Biochemist: The target is a carrier domain-containing protein from Actinocorallia, possibly just one domain of it: MSSSESRSAARALIENSVDLAAVVDRLSDDDDLAFGGVDSGEIVRVGLRCEDVLGRPLTGDELAGLTSVRAVADLLEGAR

The starting antibody Fv, numbered sequentially along each chain, is: VH: EVQLVQSGPELKKPGASVKVSCKASGYDFTRSEINWVRQAPGQGLEWMGWIFVFISKPTYADDFKGRFVFSLDTSVSTAYLQISSLKAEDTAVYYCEREHHRGNWGQGTLVTVSS VL: DIQVTQSPSSLSASVGDRVTITCITSTDVFNLVNWYQQKPGKVPKLLISGANTLRPGVPSRFSGSGSGTDFTLTISSLQPEDVATYYCLQSFRKPYTFGQGTKVEIK

Structural biologist: All the structures and binding effects here are computed predictions, not measurements.

Biochemist: With H: and L: marking antibody chains and target residues unprefixed, the first step is S to G at position H:32, where serine grazes N16. I need a binder at least as good as the parent, our best design so far. Does this clear that bar?

Structural biologist: No, it is predicted to fall short, and no reliable bound structure emerges. Glycine may make CDR-H1 too flexible.

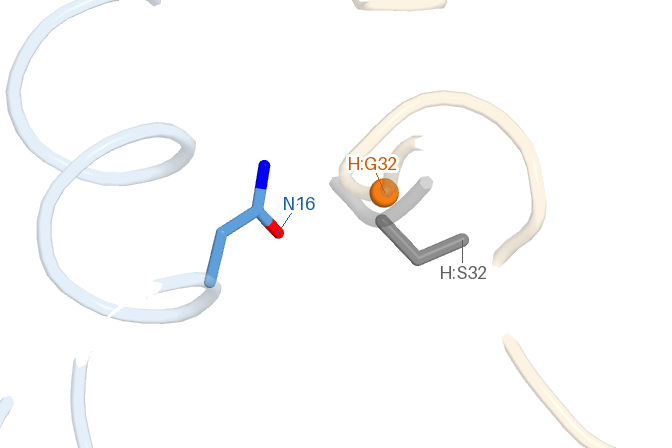
S to G at H:32 beside N16, with the old side chain gray, the new orange and target residues blue. Dashes in these pictures mark polar contacts in a single prediction; the discussion ignores those that don't recur across predictions.

Biochemist: L:R93 in CDR-L3 lies against L48 and forms a salt bridge with E51. If the parent acquires R to S at position L:93, which way does binding move?

Structural biologist: Downward, by prediction. The binding geometry is uncertain, but serine is probably too short to cover L48.

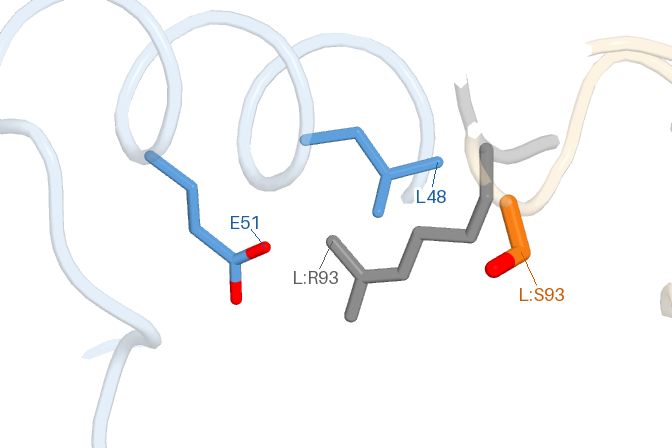
R to S at L:93, with L48 and E51.

Biochemist: H:R31 rests on A12. Compare R to L at position H:31 with the parent: which binds more tightly?

Structural biologist: The parent is expected to. The variant cannot be placed with confidence; perhaps this spot prefers a long, charged side chain.

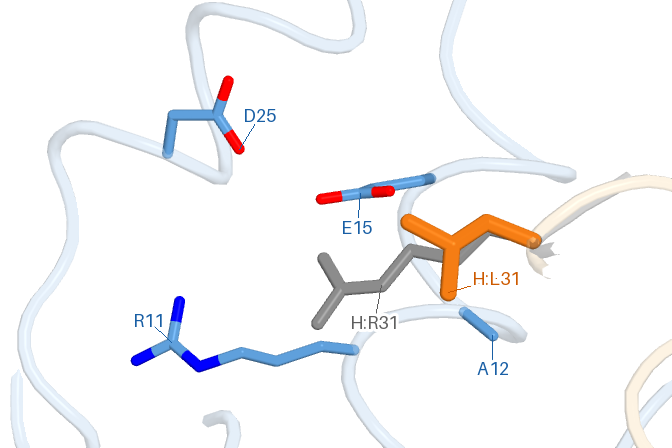
R to L at H:31, with R11, A12, E15 and D25.

Biochemist: L:F92 contacts L48. True or false: F to W at position L:92 weakens binding.

Structural biologist: True, predicted binding is far weaker. There is no dependable structure to inspect, though the larger ring may not fit.

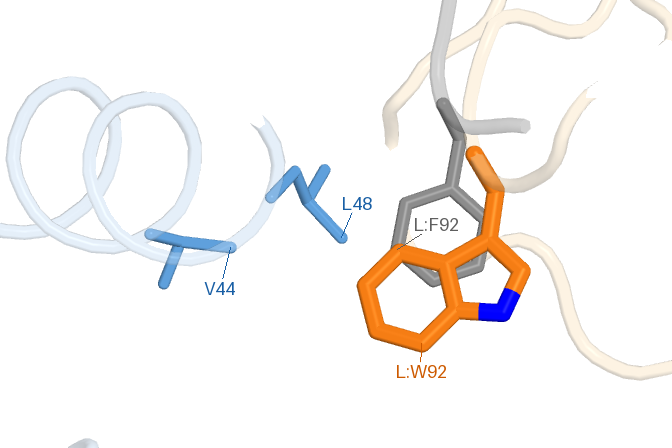
F to W at L:92, with V44 and L48.

Biochemist: Back to the serine brushing N16. Does S to Y at position H:32 at least match the parent?

Structural biologist: No, it is computed to fall far short. Its placement is unresolved, so crowding by tyrosine is only a guess.

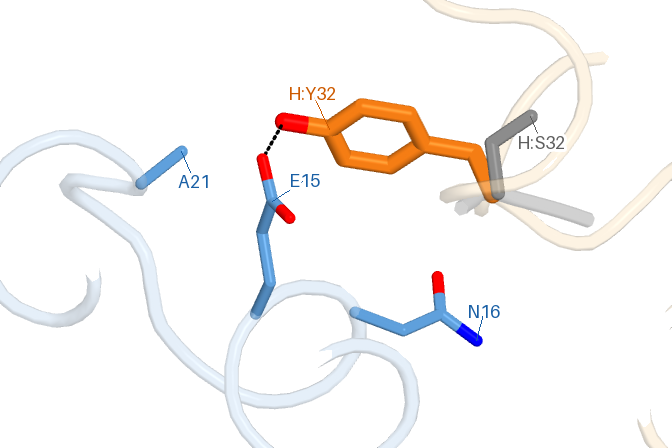
S to Y at H:32, with E15, N16 and A21.

Biochemist: Suppose that serine takes S to N at position H:32 instead. Where does binding go?

Structural biologist: Down, in the prediction, again without a trustworthy complex. Smaller and larger replacements both lose, suggesting serine suits the loop's shape.

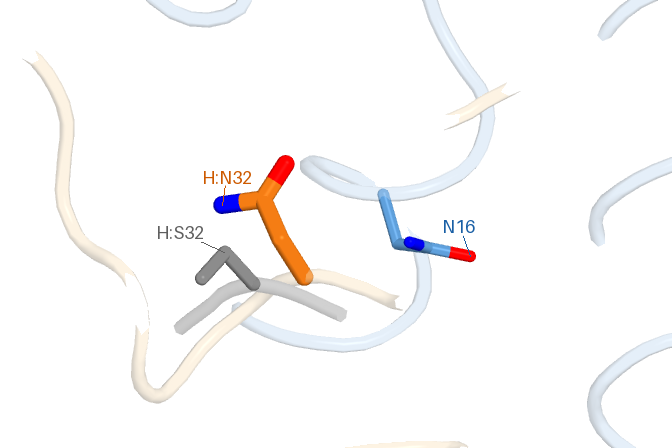
S to N at H:32, with N16.

Biochemist: Take R to N at position H:31, replacing the arginine on A12. Which binds better, variant or parent?

Structural biologist: The parent, by a wide predicted margin. The variant's contacts are unclear, but like leucine, asparagine lacks arginine's reach and charge.

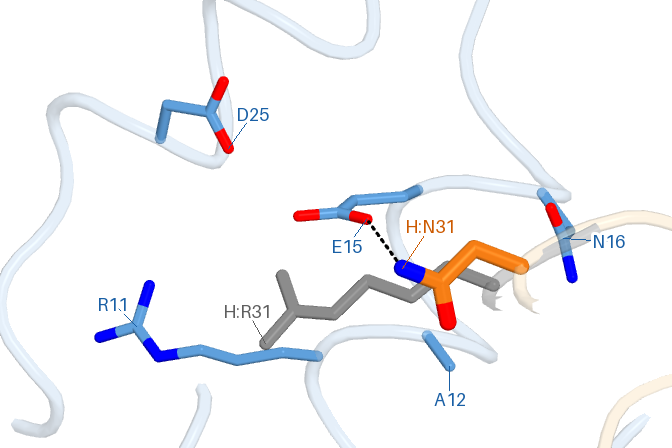
R to N at H:31, with R11, A12, E15, N16 and D25.

Biochemist: L:L32 in CDR-L1 lightly touches G41, V44, R45 and L48. Is it true that L to V at position L:32 binds less tightly?

Structural biologist: Yes, much less tightly as modelled, with no convincing bound arrangement. Shorter valine may fail to reach that helix.

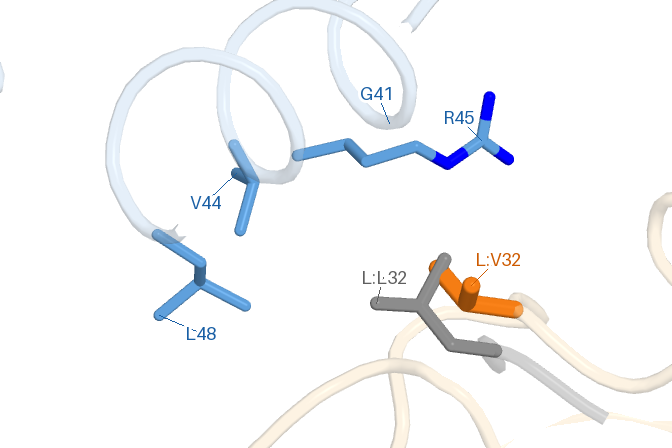
L to V at L:32, with G41, V44, R45 and L48.

Biochemist: Next is F to L at position L:92, where the ring meets L48. Does it measure up to the parent?

Structural biologist: Yes, it is predicted to surpass it by far, and becomes the parent. Leucine packs on both V44 and L48, probably fitting the helix better than a rigid ring. Elsewhere, H:K57 gains packing on V53 and H:H101 on N16 and V18, while H:R31 and H:F54 leave A12 and H:W50 leaves D52.

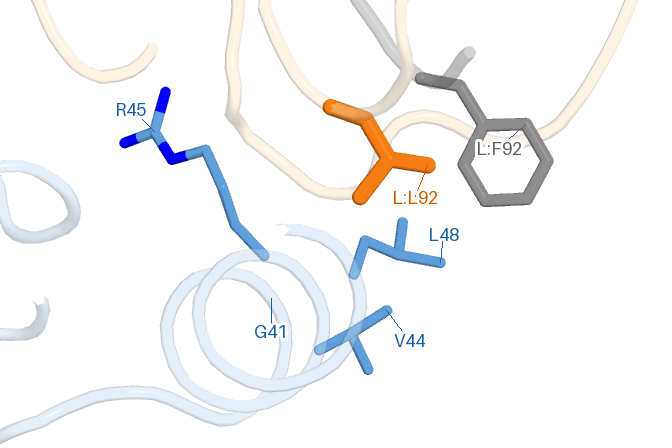
F to L at L:92, with G41, V44, R45 and L48.

Biochemist: In this parent, H:R31 forms a salt bridge with E15. Which way would R to N at position H:31 move binding now?

Structural biologist: Downward, the prediction says. Asparagine touches A12 and its backbone hydrogen-bonds to N16, but losing the E15 charge pair likely costs more. L:S49 also loses its hydrogen bond to D19, and L:K94 trades its D52 salt bridge for proximity to the like-charged R49.

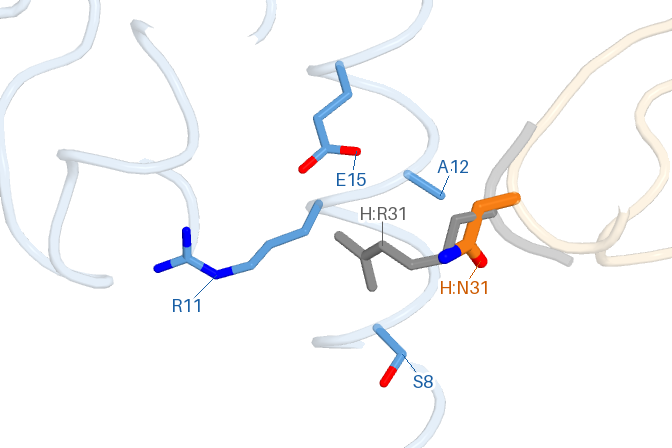
R to N at H:31, with S8, R11, A12 and E15.

Biochemist: H:F54 in CDR-H2 sits on S8 and A9. Between F to L at position H:54 and the parent, which is tighter?

Structural biologist: The parent, as computed. Leucine touches the same residues and H:R31 even gains contacts with A12 and N16, so the contacts don't explain it. A flat ring may cover these small residues better.

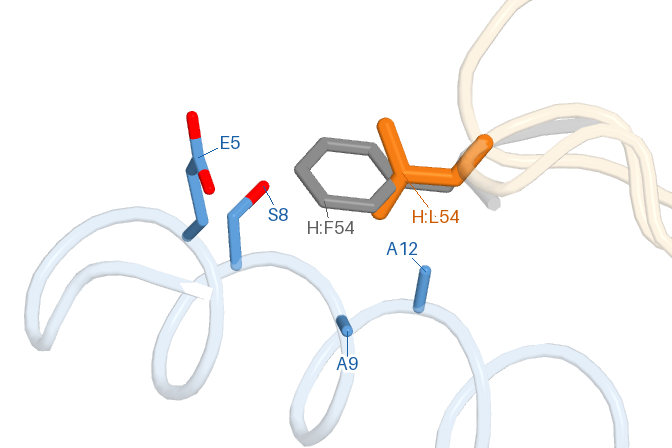
F to L at H:54, with E5, S8, A9 and A12.

Biochemist: L:R93 now only packs on L48. True or false: R to F at position L:93 lowers affinity.

Structural biologist: False; predicted affinity rises, and this becomes the parent. Phenylalanine keeps the L48 contact, L:L92 adds R45, and H:K57 hydrogen-bonds to the backbone of D52 and V53. Given serine's earlier result, the position seems to want bulk against L48, preferably nonpolar.

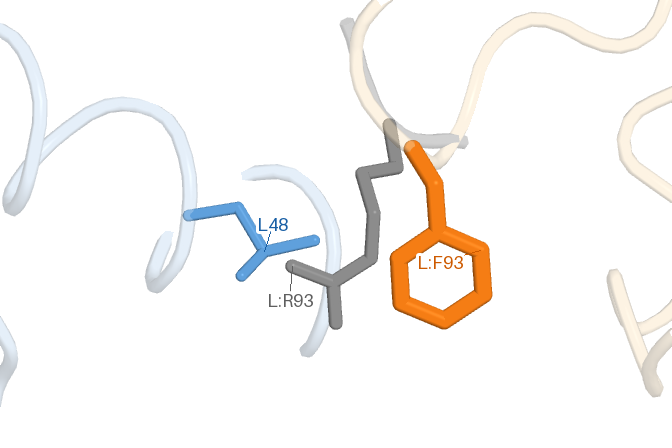
R to F at L:93, with L48.

Biochemist: H:I55 in CDR-H2 leans on V53. Is I to T at position H:55 at least as good as the parent?

Structural biologist: No, it is expected to be weaker. Threonine makes no lasting target contact, and H:K57 loses its hydrogen bond to V53. It is probably too small and polar here.

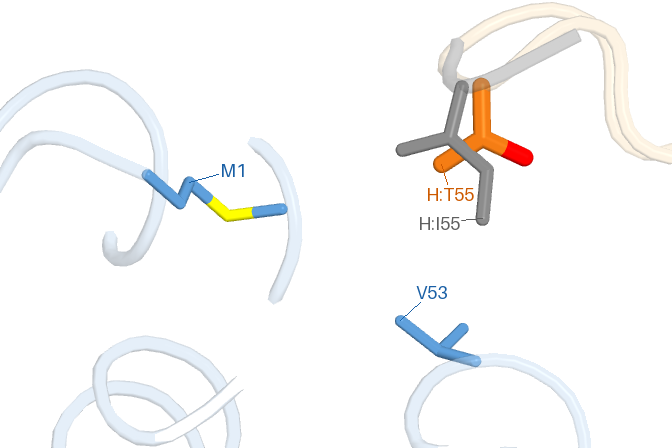
I to T at H:55, with M1 and V53.

Biochemist: And if that isoleucine on V53 takes I to L at position H:55, where does binding head?

Structural biologist: Upward, as modelled, so we carry it forward. Leucine keeps V53 and adds M1 and A9. Branching farther from the backbone apparently lets it span more hydrophobic surface.

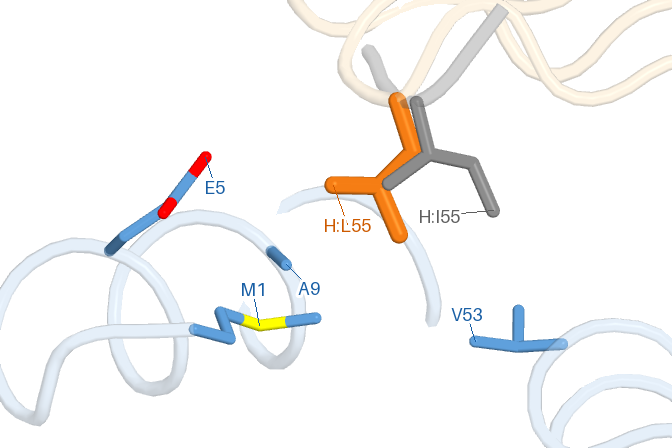
I to L at H:55, with M1, E5, A9 and V53.

Biochemist: H:K57 hydrogen-bonds to the backbone of D52. Which binds more tightly, K to M at position H:57 or the parent?

Structural biologist: Neither; they look equivalent in the prediction, so lysine stays. Methionine packs on D52 and V53, which may offset the lost hydrogen bond.

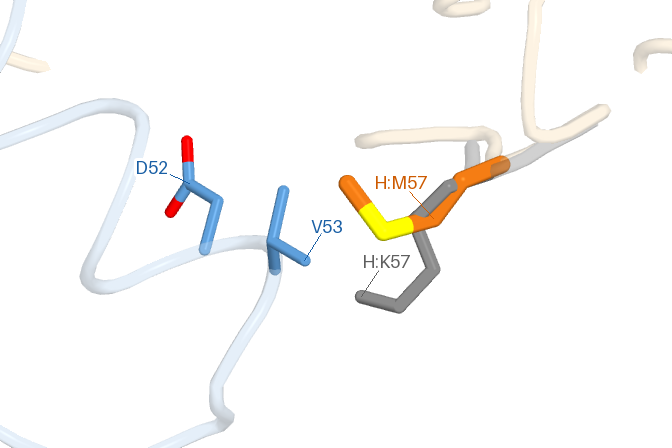
K to M at H:57, with D52 and V53.

Biochemist: L:K94 packs on D52 and forms a salt bridge with it. True or false: K to S at position L:94 loosens binding.

Structural biologist: False; it is predicted to bind more tightly, and we keep it. Serine only skims D52, but H:W50 now hydrogen-bonds to that aspartate. H:F52 gains A9, and H:K57 packs on V53 as H:L55 leaves it. Removing lysine may free D52 for the tryptophan and take a positive charge away from nearby R49.

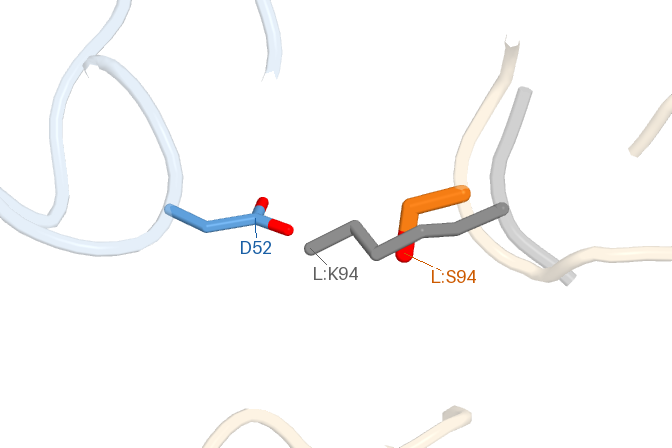
K to S at L:94, with D52.

Biochemist: Which design is best overall?

Structural biologist: That last one, with four mutations: I to L at position H:55, F to L at position L:92, R to F at position L:93 and K to S at position L:94. It has a confidently modelled interface and is predicted to bind far better than the start: VH: EVQLVQSGPELKKPGASVKVSCKASGYDFTRSEINWVRQAPGQGLEWMGWIFVFLSKPTYADDFKGRFVFSLDTSVSTAYLQISSLKAEDTAVYYCEREHHRGNWGQGTLVTVSS VL: DIQVTQSPSSLSASVGDRVTITCITSTDVFNLVNWYQQKPGKVPKLLISGANTLRPGVPSRFSGSGSGTDFTLTISSLQPEDVATYYCLQSLFSPYTFGQGTKVEIK

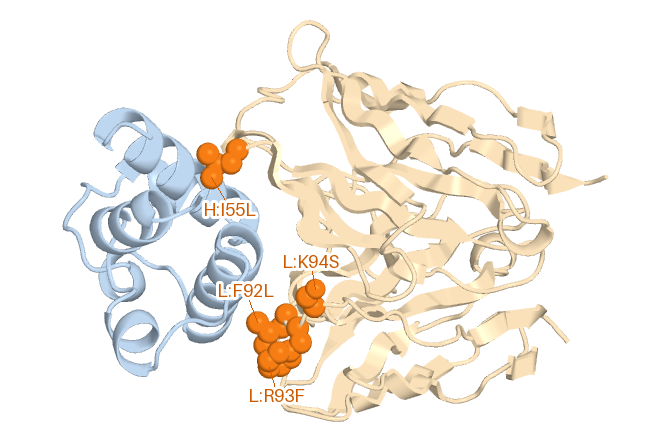
The final complex, target pale blue and binder pale orange, with side chains that differ from the start as orange spheres.

Biochemist: So what does this target want from a binder?

Structural biologist: The predictions favor well-fitted hydrophobic side chains on two patches. Around G41, V44 and L48, that means leucines at L:32 and L:92 and phenylalanine at L:93. Around M1, A9, L13 and V53, it means H:F52, an aromatic ring at H:54 and leucine at H:55.

Polar contacts complete the interface, though most go untested: H:R31 pairs with E15, H:E33 and L:Y96 with R49, L:R55 and L:S49 with D19, L:S91 with R45, and H:W50 with D52, while H:H101 lies along N16, V18 and D19. Serine is favored at H:32 and L:94, and H:57 accepts lysine or methionine.

The predictions argue against aromatic rings at L:92, shorter side chains at L:32, small polar ones at H:55 or L:93, and giving up arginine at H:31. As L:94 suggests, a salt bridge is not always worth keeping.